# Side-chain substitutions in a minibinder against a Bacillaceae thermonuclease family protein

## The target surface

The binder covers a mostly helical surface of a thermonuclease family protein from Bacillaceae, where exposed aromatic and aliphatic side chains lie among charged ones. The binder is a 90-residue miniprotein. All structures and effects on binding described here are computed, not measured.

Target sequence: MNININTMEDLLYWYSAHVDRIIDGDTVVFSDLDLGFELVFKNKHGRLLGINAPELHAKDEETRFKANVSKEYLASRLTGQDVIIHSKEVDDFGRILCDVYLKEEYINQTILAEGYAVVFEPK

Starting binder sequence: GKISKKEVKKLVKKVSKGLKTLNDKIAVLMVEEIFFMAVDRNGDLEISEKEVMKQMAKFLKQFSKEQQKKIKKKTLKLIEKVLKEYKKLQ

Structure prediction before any mutation:
Amino acid sequence: MNININTMEDLLYWYSAHVDRIIDGDTVVFSDLDLGFELVFKNKHGRLLGINAPELHAKDEETRFKANVSKEYLASRLTGQDVIIHSKEVDDFGRILCDVYLKEEYINQTILAEGYAVVFEPK
Amino acid sequence: GKISKKEVKKLVKKVSKGLKTLNDKIAVLMVEEIFFMAVDRNGDLEISEKEVMKQMAKFLKQFSKEQQKKIKKKTLKLIEKVLKEYKKLQ
């Protein structure tokens, strides 16, 4: 696991999850999210921190194509896989804002590096 | 005849059964977009080779040259299969 631990707080908010399906290039559905203490959330949406994928419902066909390619890429990596997520917050839509790790690979960074998403800086 | 975009998706899905790689899936998506344009224009799958090449170039510009070559080959094969299957339905 390629985790950068700089403080005691870096040890907190790590969870195991199983990926059920991909909604779009930056949104995942976890069938199981293990909170510890025998607590498991079911069917929770996760939003990949720091990235923005093209919109699936864009009017122009080029953006729509890119959005579907982004979704297929993320699905090729994550669907049916067990992942580790790091999450400290939930957004206004109830999605878990998360860093996603597949076998120590930081997926948020990989999707950016492969060109299927762009950096998202919330204002 | 006439064909809807929903029927195009169904037809493409039928001929793309068993295609599993990312490049295969990108080719499927491209074939769908190309035929959606034909349906919007004519209500059928009639489209010239020149227009197919123009649309593929537009969608592929974001990929590496090596990936473009592979996806283009797969896309052209799928287009032929879709048109062959479409003929059977007429």

In the starting model, binder helix 2 lays L22, I26, L29 and M30 along target F65, N68, V69, E72 and Y73. Binder F59 and Q62 in helix 3, and F63 in the following loop, extend the contact. Binder K25, E33, K58 and K61 form salt bridges with target E72, R64, E61 and E62, respectively. Each variant is built on and compared with the baseline, the best design so far.

## The patches around binder F59 and L22

What K58N, F59W and Q67F do to predicted binding is weaken it greatly. In the baseline, binder K58 pairs with target E61, F59 rests against target E61, E62 and F65, and Q67 in helix 4 grazes target Y116. The variant cannot be placed reliably on the target. The lost charge and the bulkier ring are both plausible causes.

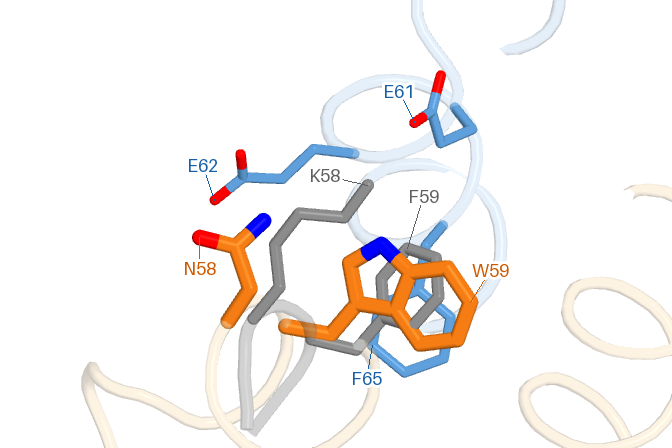
Binder F59W and K58N overlaid on the baseline pose near target E61, E62 and F65, with old side chains gray, new ones orange and target residues blue. Throughout, dashed lines are the polar contacts of just the one model drawn; the description keeps to bonds found in a majority of the models.

Swap in L22E, Q62P and Q67L, and the design ends up a much weaker binder in prediction. Binder L22 originally lies against target E72 and Y73, and Q62 against target K66. No dependable pose emerges, perhaps because the new glutamate repels target E72 or the proline disrupts helix 3.

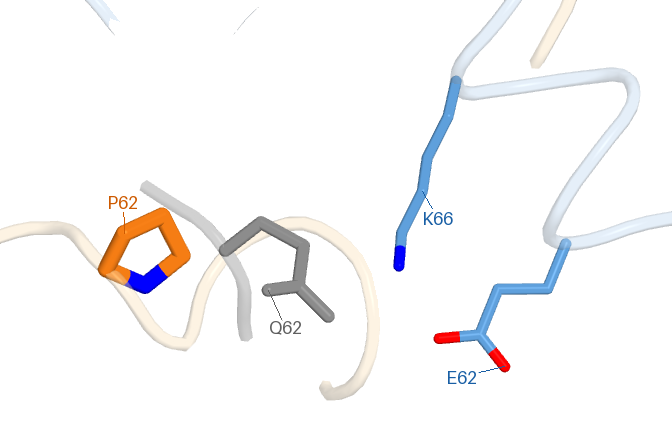
Binder Q62P overlaid on the baseline pose, with target E62 and K66.

The L22F, F59Y and F63Y variant's modelled engagement with the target fades sharply. All three positions supply nonpolar contacts in the baseline, with binder F63 meeting target V69. The new contacts are unresolved, but a ring at 22 may fit poorly, and the added hydroxyls may be costly to bury.

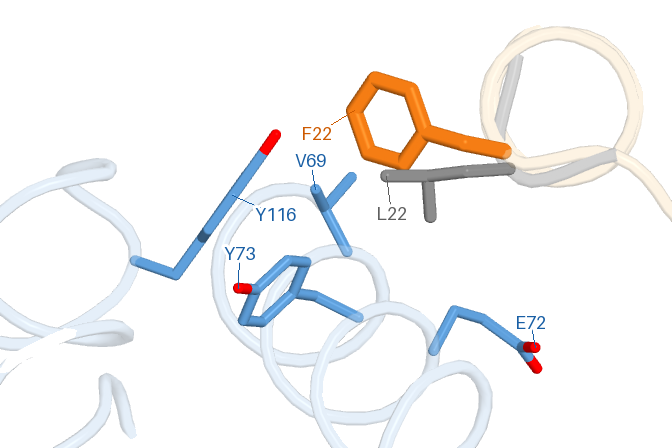
Binder L22F overlaid on the baseline pose, with target V69, E72, Y73 and Y116.

## Helix 2 and the flanking salt bridges

Predicted affinity after V28T, L29Y and D44N is reduced. Binder L29 sits against target F65, N68 and V69, whereas V28 and the loop residue D44 make no lasting contact. The variant's placement is uncertain, so the effect of the tyrosine cannot be separated from indirect effects of the other two substitutions.

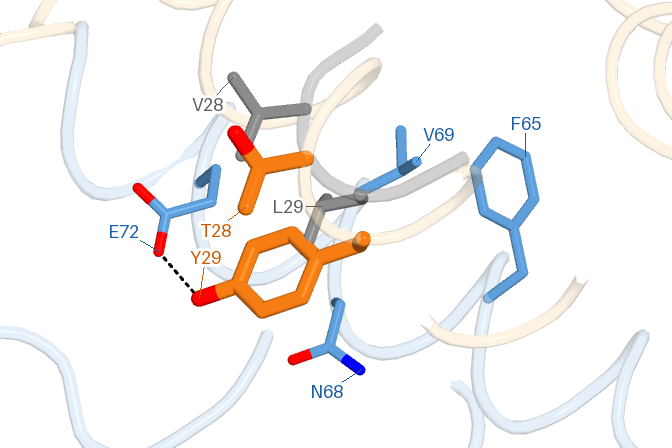
Binder L29Y and V28T, with target F65, N68, V69 and E72.

What V28I, K58I and F59G are expected to do to binding is weaken it severely. They remove the charge that pairs with target E61 and the ring that covers target F65, and no convincing complex results. Glycine may also destabilize helix 3.

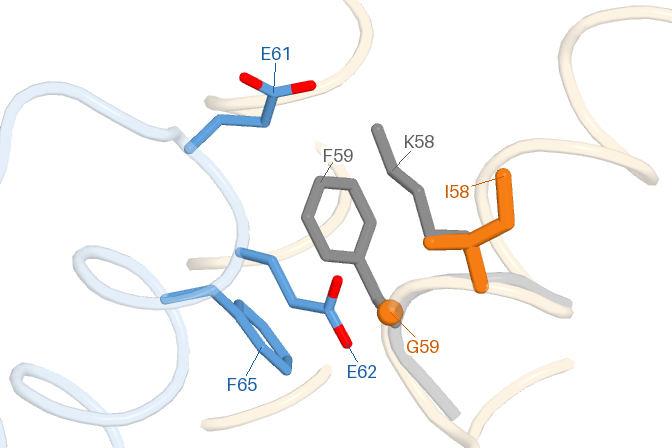
Binder F59G and K58I overlaid on the baseline pose, with target E61, E62 and F65.

With L29I and E33D swapped in, the binder ends up with far weaker computed binding. Both changes are chemically conservative, yet the pose is no longer well defined. Aspartate may be too short to reach target R64, and isoleucine, branched near the backbone, may fit less well against target F65, N68 and V69.

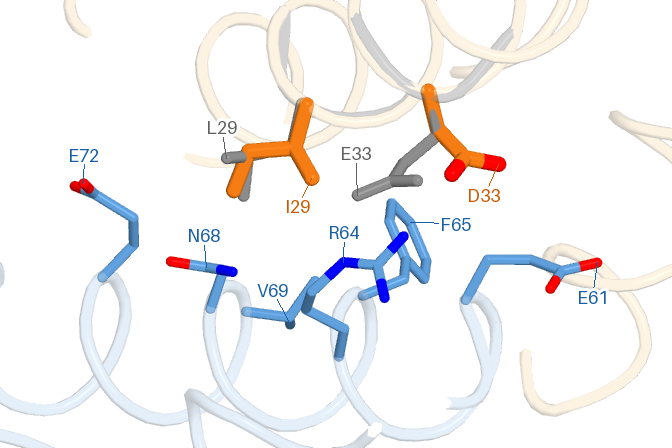
Binder L29I and E33D overlaid on the baseline pose, with target R64, F65, N68 and V69 among the residues drawn.

The E33K and F59E variant's predicted engagement falls steeply. Although its contacts cannot be assigned, the baseline geometry suggests two repulsions: lysine would face target R64, and glutamate would replace a nonpolar ring beside target E61 and E62.

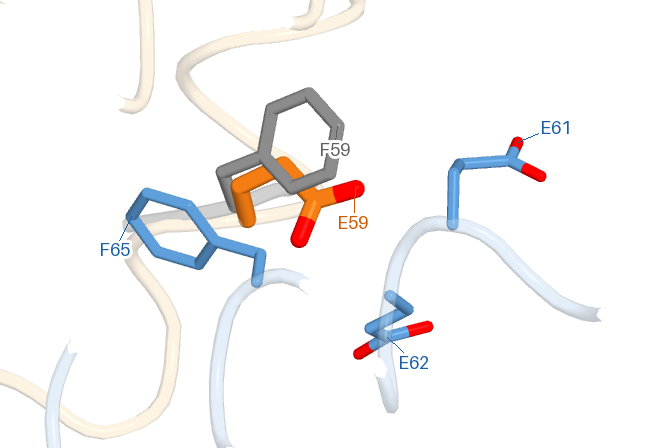
Binder F59E overlaid on the baseline pose, with target E61, E62 and F65.

Expected affinity after L22K and F59W is greatly reduced. Lysine could in principle pair with target E72, but no reliable pose supports this. Losing the leucine against target Y73 may be costly, as may fitting a tryptophan beside target F65.

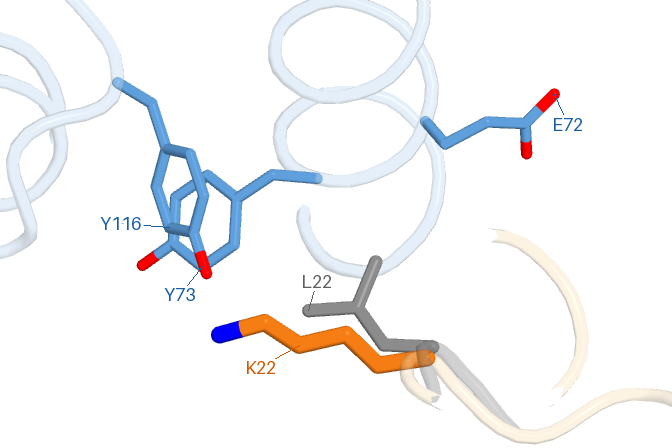
Binder L22K overlaid on the baseline pose, with target E72, Y73 and Y116.

What E33Y and K58R do to modelled binding is weaken it markedly. Arginine retains the charge that pairs with target E61, while tyrosine cannot form the salt bridge to target R64. Position 33 is therefore the likelier cause, although there is no trustworthy structure to confirm it. The starting design remains the baseline.

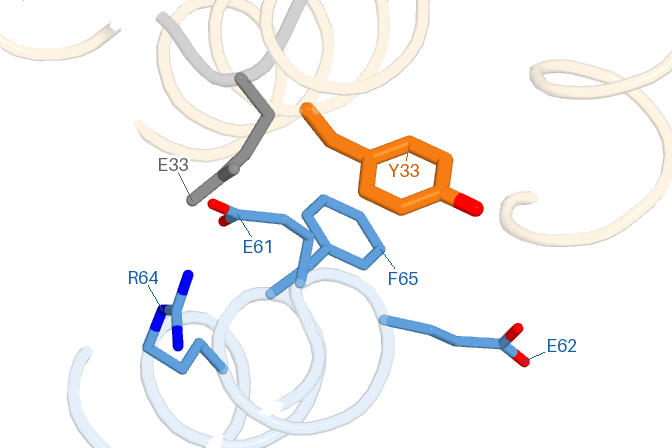
Binder E33Y, with target E61, E62, R64 and F65.

## The centre of the interface and its surroundings

Swap in L29Y, M56I and Q62M, and the design ends up a much stronger binder in prediction. Binder Y29 keeps the leucine's contacts with target F65 and N68, gives up V69, and reaches E72, to which it forms a hydrogen bond. Where binder Q62 met only target K66, M62 also lies against F65, V69 and Y116, plausibly because a flexible nonpolar chain suits this hydrophobic patch. Position 56 in helix 3 has no persistent contact before or after.

No single substitution can take the credit, and the earlier loss with L29Y alongside V28T and D44N shows that the accompanying changes matter. All three substitutions pass into the new baseline.

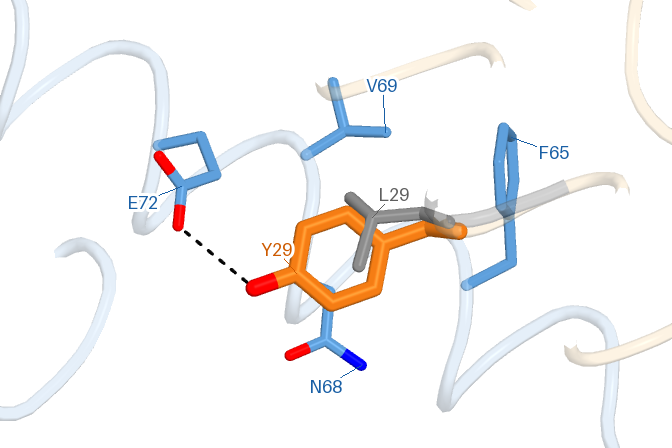
Binder L29Y, with target F65, N68, V69 and E72.

The E46S, Q55E and K87E variant's computed engagement drops far below this baseline. None of the original residues contacts the target consistently, and neither does S46 in a loop or E87 in helix 4. Binder E55 in helix 3, however, brings a negative charge close to target E61, so repulsion is a reasonable explanation.

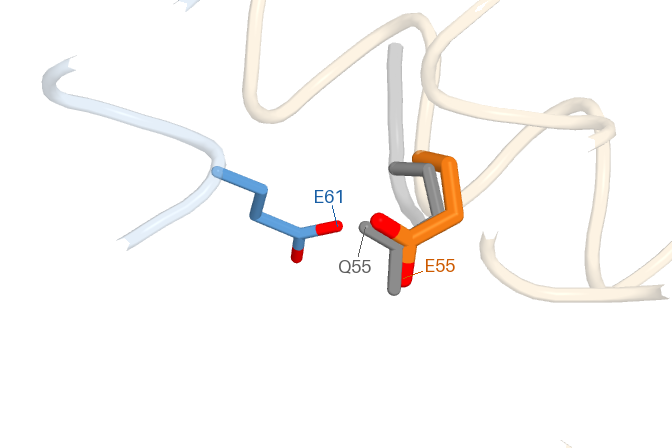
Binder Q55E, with target E61.

Predicted affinity after L22W, K25R and K58Y is much lower. Binder L22 and K25 both lean on target E72 in the baseline, with K25 forming a salt bridge. The variant has no clear binding mode. Two larger side chains may crowd this end of the interface, while K58Y removes a positive charge near target E61 and E62.

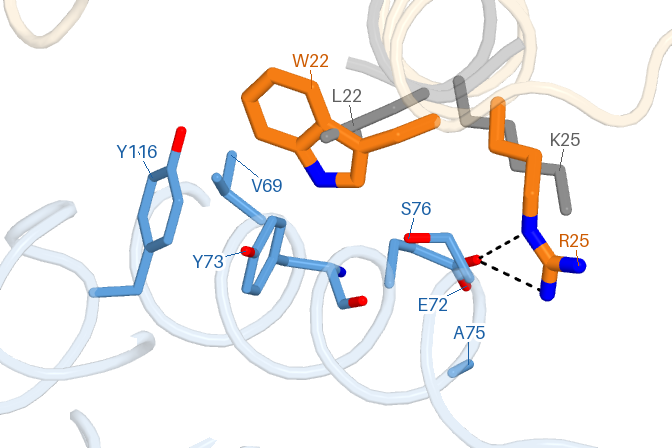
Binder L22W and K25R, with target V69, E72, Y73, A75, S76 and Y116.

What M30I and E33R are predicted to do to binding is weaken it greatly. Binder M30 normally touches target F65, which the shorter isoleucine may not reach, and arginine would confront target R64 with a like charge. Both explanations are tentative, since the variant's position is poorly determined.

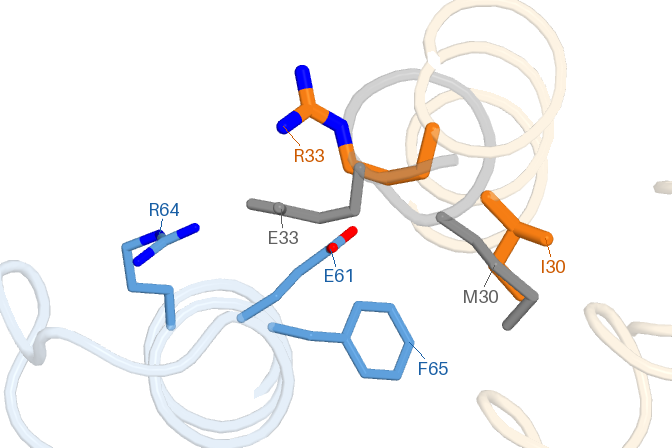
Binder E33R and M30I, with target E61, R64 and F65.

Introduce Y29F and F63L, and the design becomes a far weaker binder in the model. Phenylalanine lacks the hydroxyl needed for the hydrogen bond to target E72, and leucine replaces a ring that now contacts both target F65 and V69. Either loss could explain why no reliable pose is found.

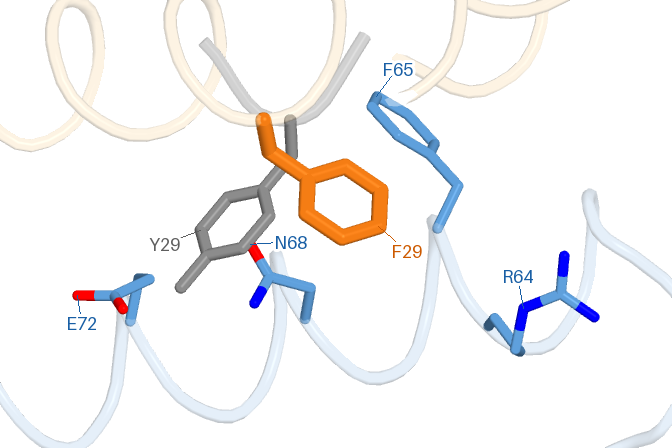
Binder Y29F, with target R64, F65, N68 and E72.

The R41K and M53Q variant's engagement with the target is predicted to intensify. Neither binder position, 41 in helix 2 or 53 in helix 3, holds a stable target contact before or after, and elsewhere binder F59 loses its contact with target E62. The contacts do not explain the gain. Both substitutions join the baseline.

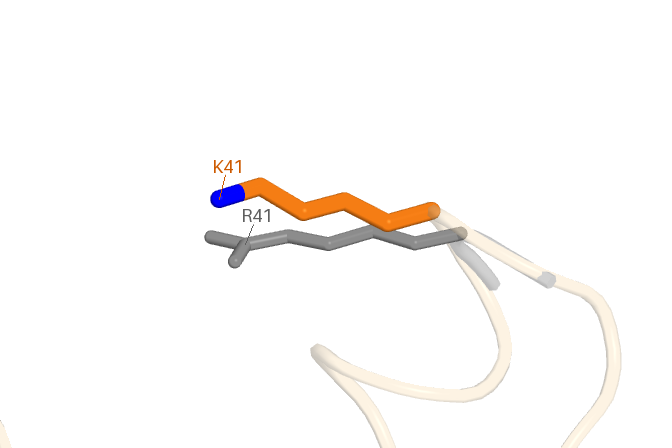
Binder R41K, with no target residue near enough to be drawn.

Computed affinity after I26L, E33S and K58E is sharply reduced. In the baseline, binder I26 rests on target F65 and V69, E33 pairs with target R64, and K58 now only brushes target E62. The variant cannot be positioned with confidence. Serine forfeits the salt bridge, glutamate adds negative charge near an acidic patch, and leucine may alter the central fit.

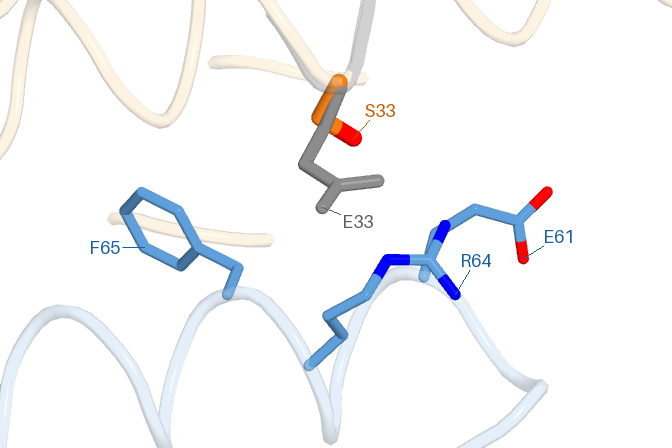
Binder E33S overlaid on the baseline pose, with target E61, R64 and F65.

## The interface as a whole

The best design carries L29Y, R41K, M53Q, M56I and Q62M. It is predicted to bind far better than the starting design, and its interface is modelled with confidence.

Final binder sequence: GKISKKEVKKLVKKVSKGLKTLNDKIAVYMVEEIFFMAVDKNGDLEISEKEVQKQIAKFLKMFSKEQQKKIKKKTLKLIEKVLKEYKKLQ

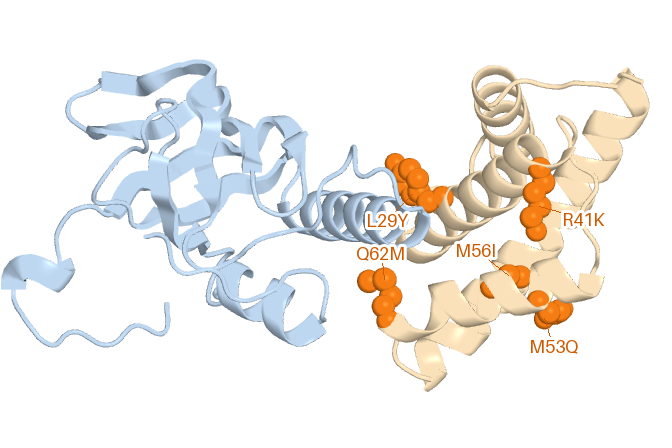
The final complex, with the target pale blue, the binder pale orange and side chains that differ from the start as orange spheres.

The predictions favor a binder that surrounds target F65 and V69 with nonpolar side chains. Binder I26, M62 and F63 contact both, while Y29, M30 and F59 add further cover on F65. The largest gain combines a tyrosine at 29, hydrogen bonded to target E72, with a methionine at 62 that extends to target Y116, alongside M56I. At the edges, binder L22 lies against target E72 and Y73, and binder M37 and F59 against target E61.

Around this core, the predictions favor complementary charges, with lysine at binder position 25 for target E72 and glutamate at 33 for target R64. Every variant that replaces binder L22, E33 or F59 fares much worse, even when the replacement is similar, although none of these substitutions is tested alone. The models thus support keeping leucine, glutamate and phenylalanine at those positions. They argue against acidic side chains near target E61, E62 or E72, basic ones facing target R64, and proline or glycine on the contacting face of helix 3.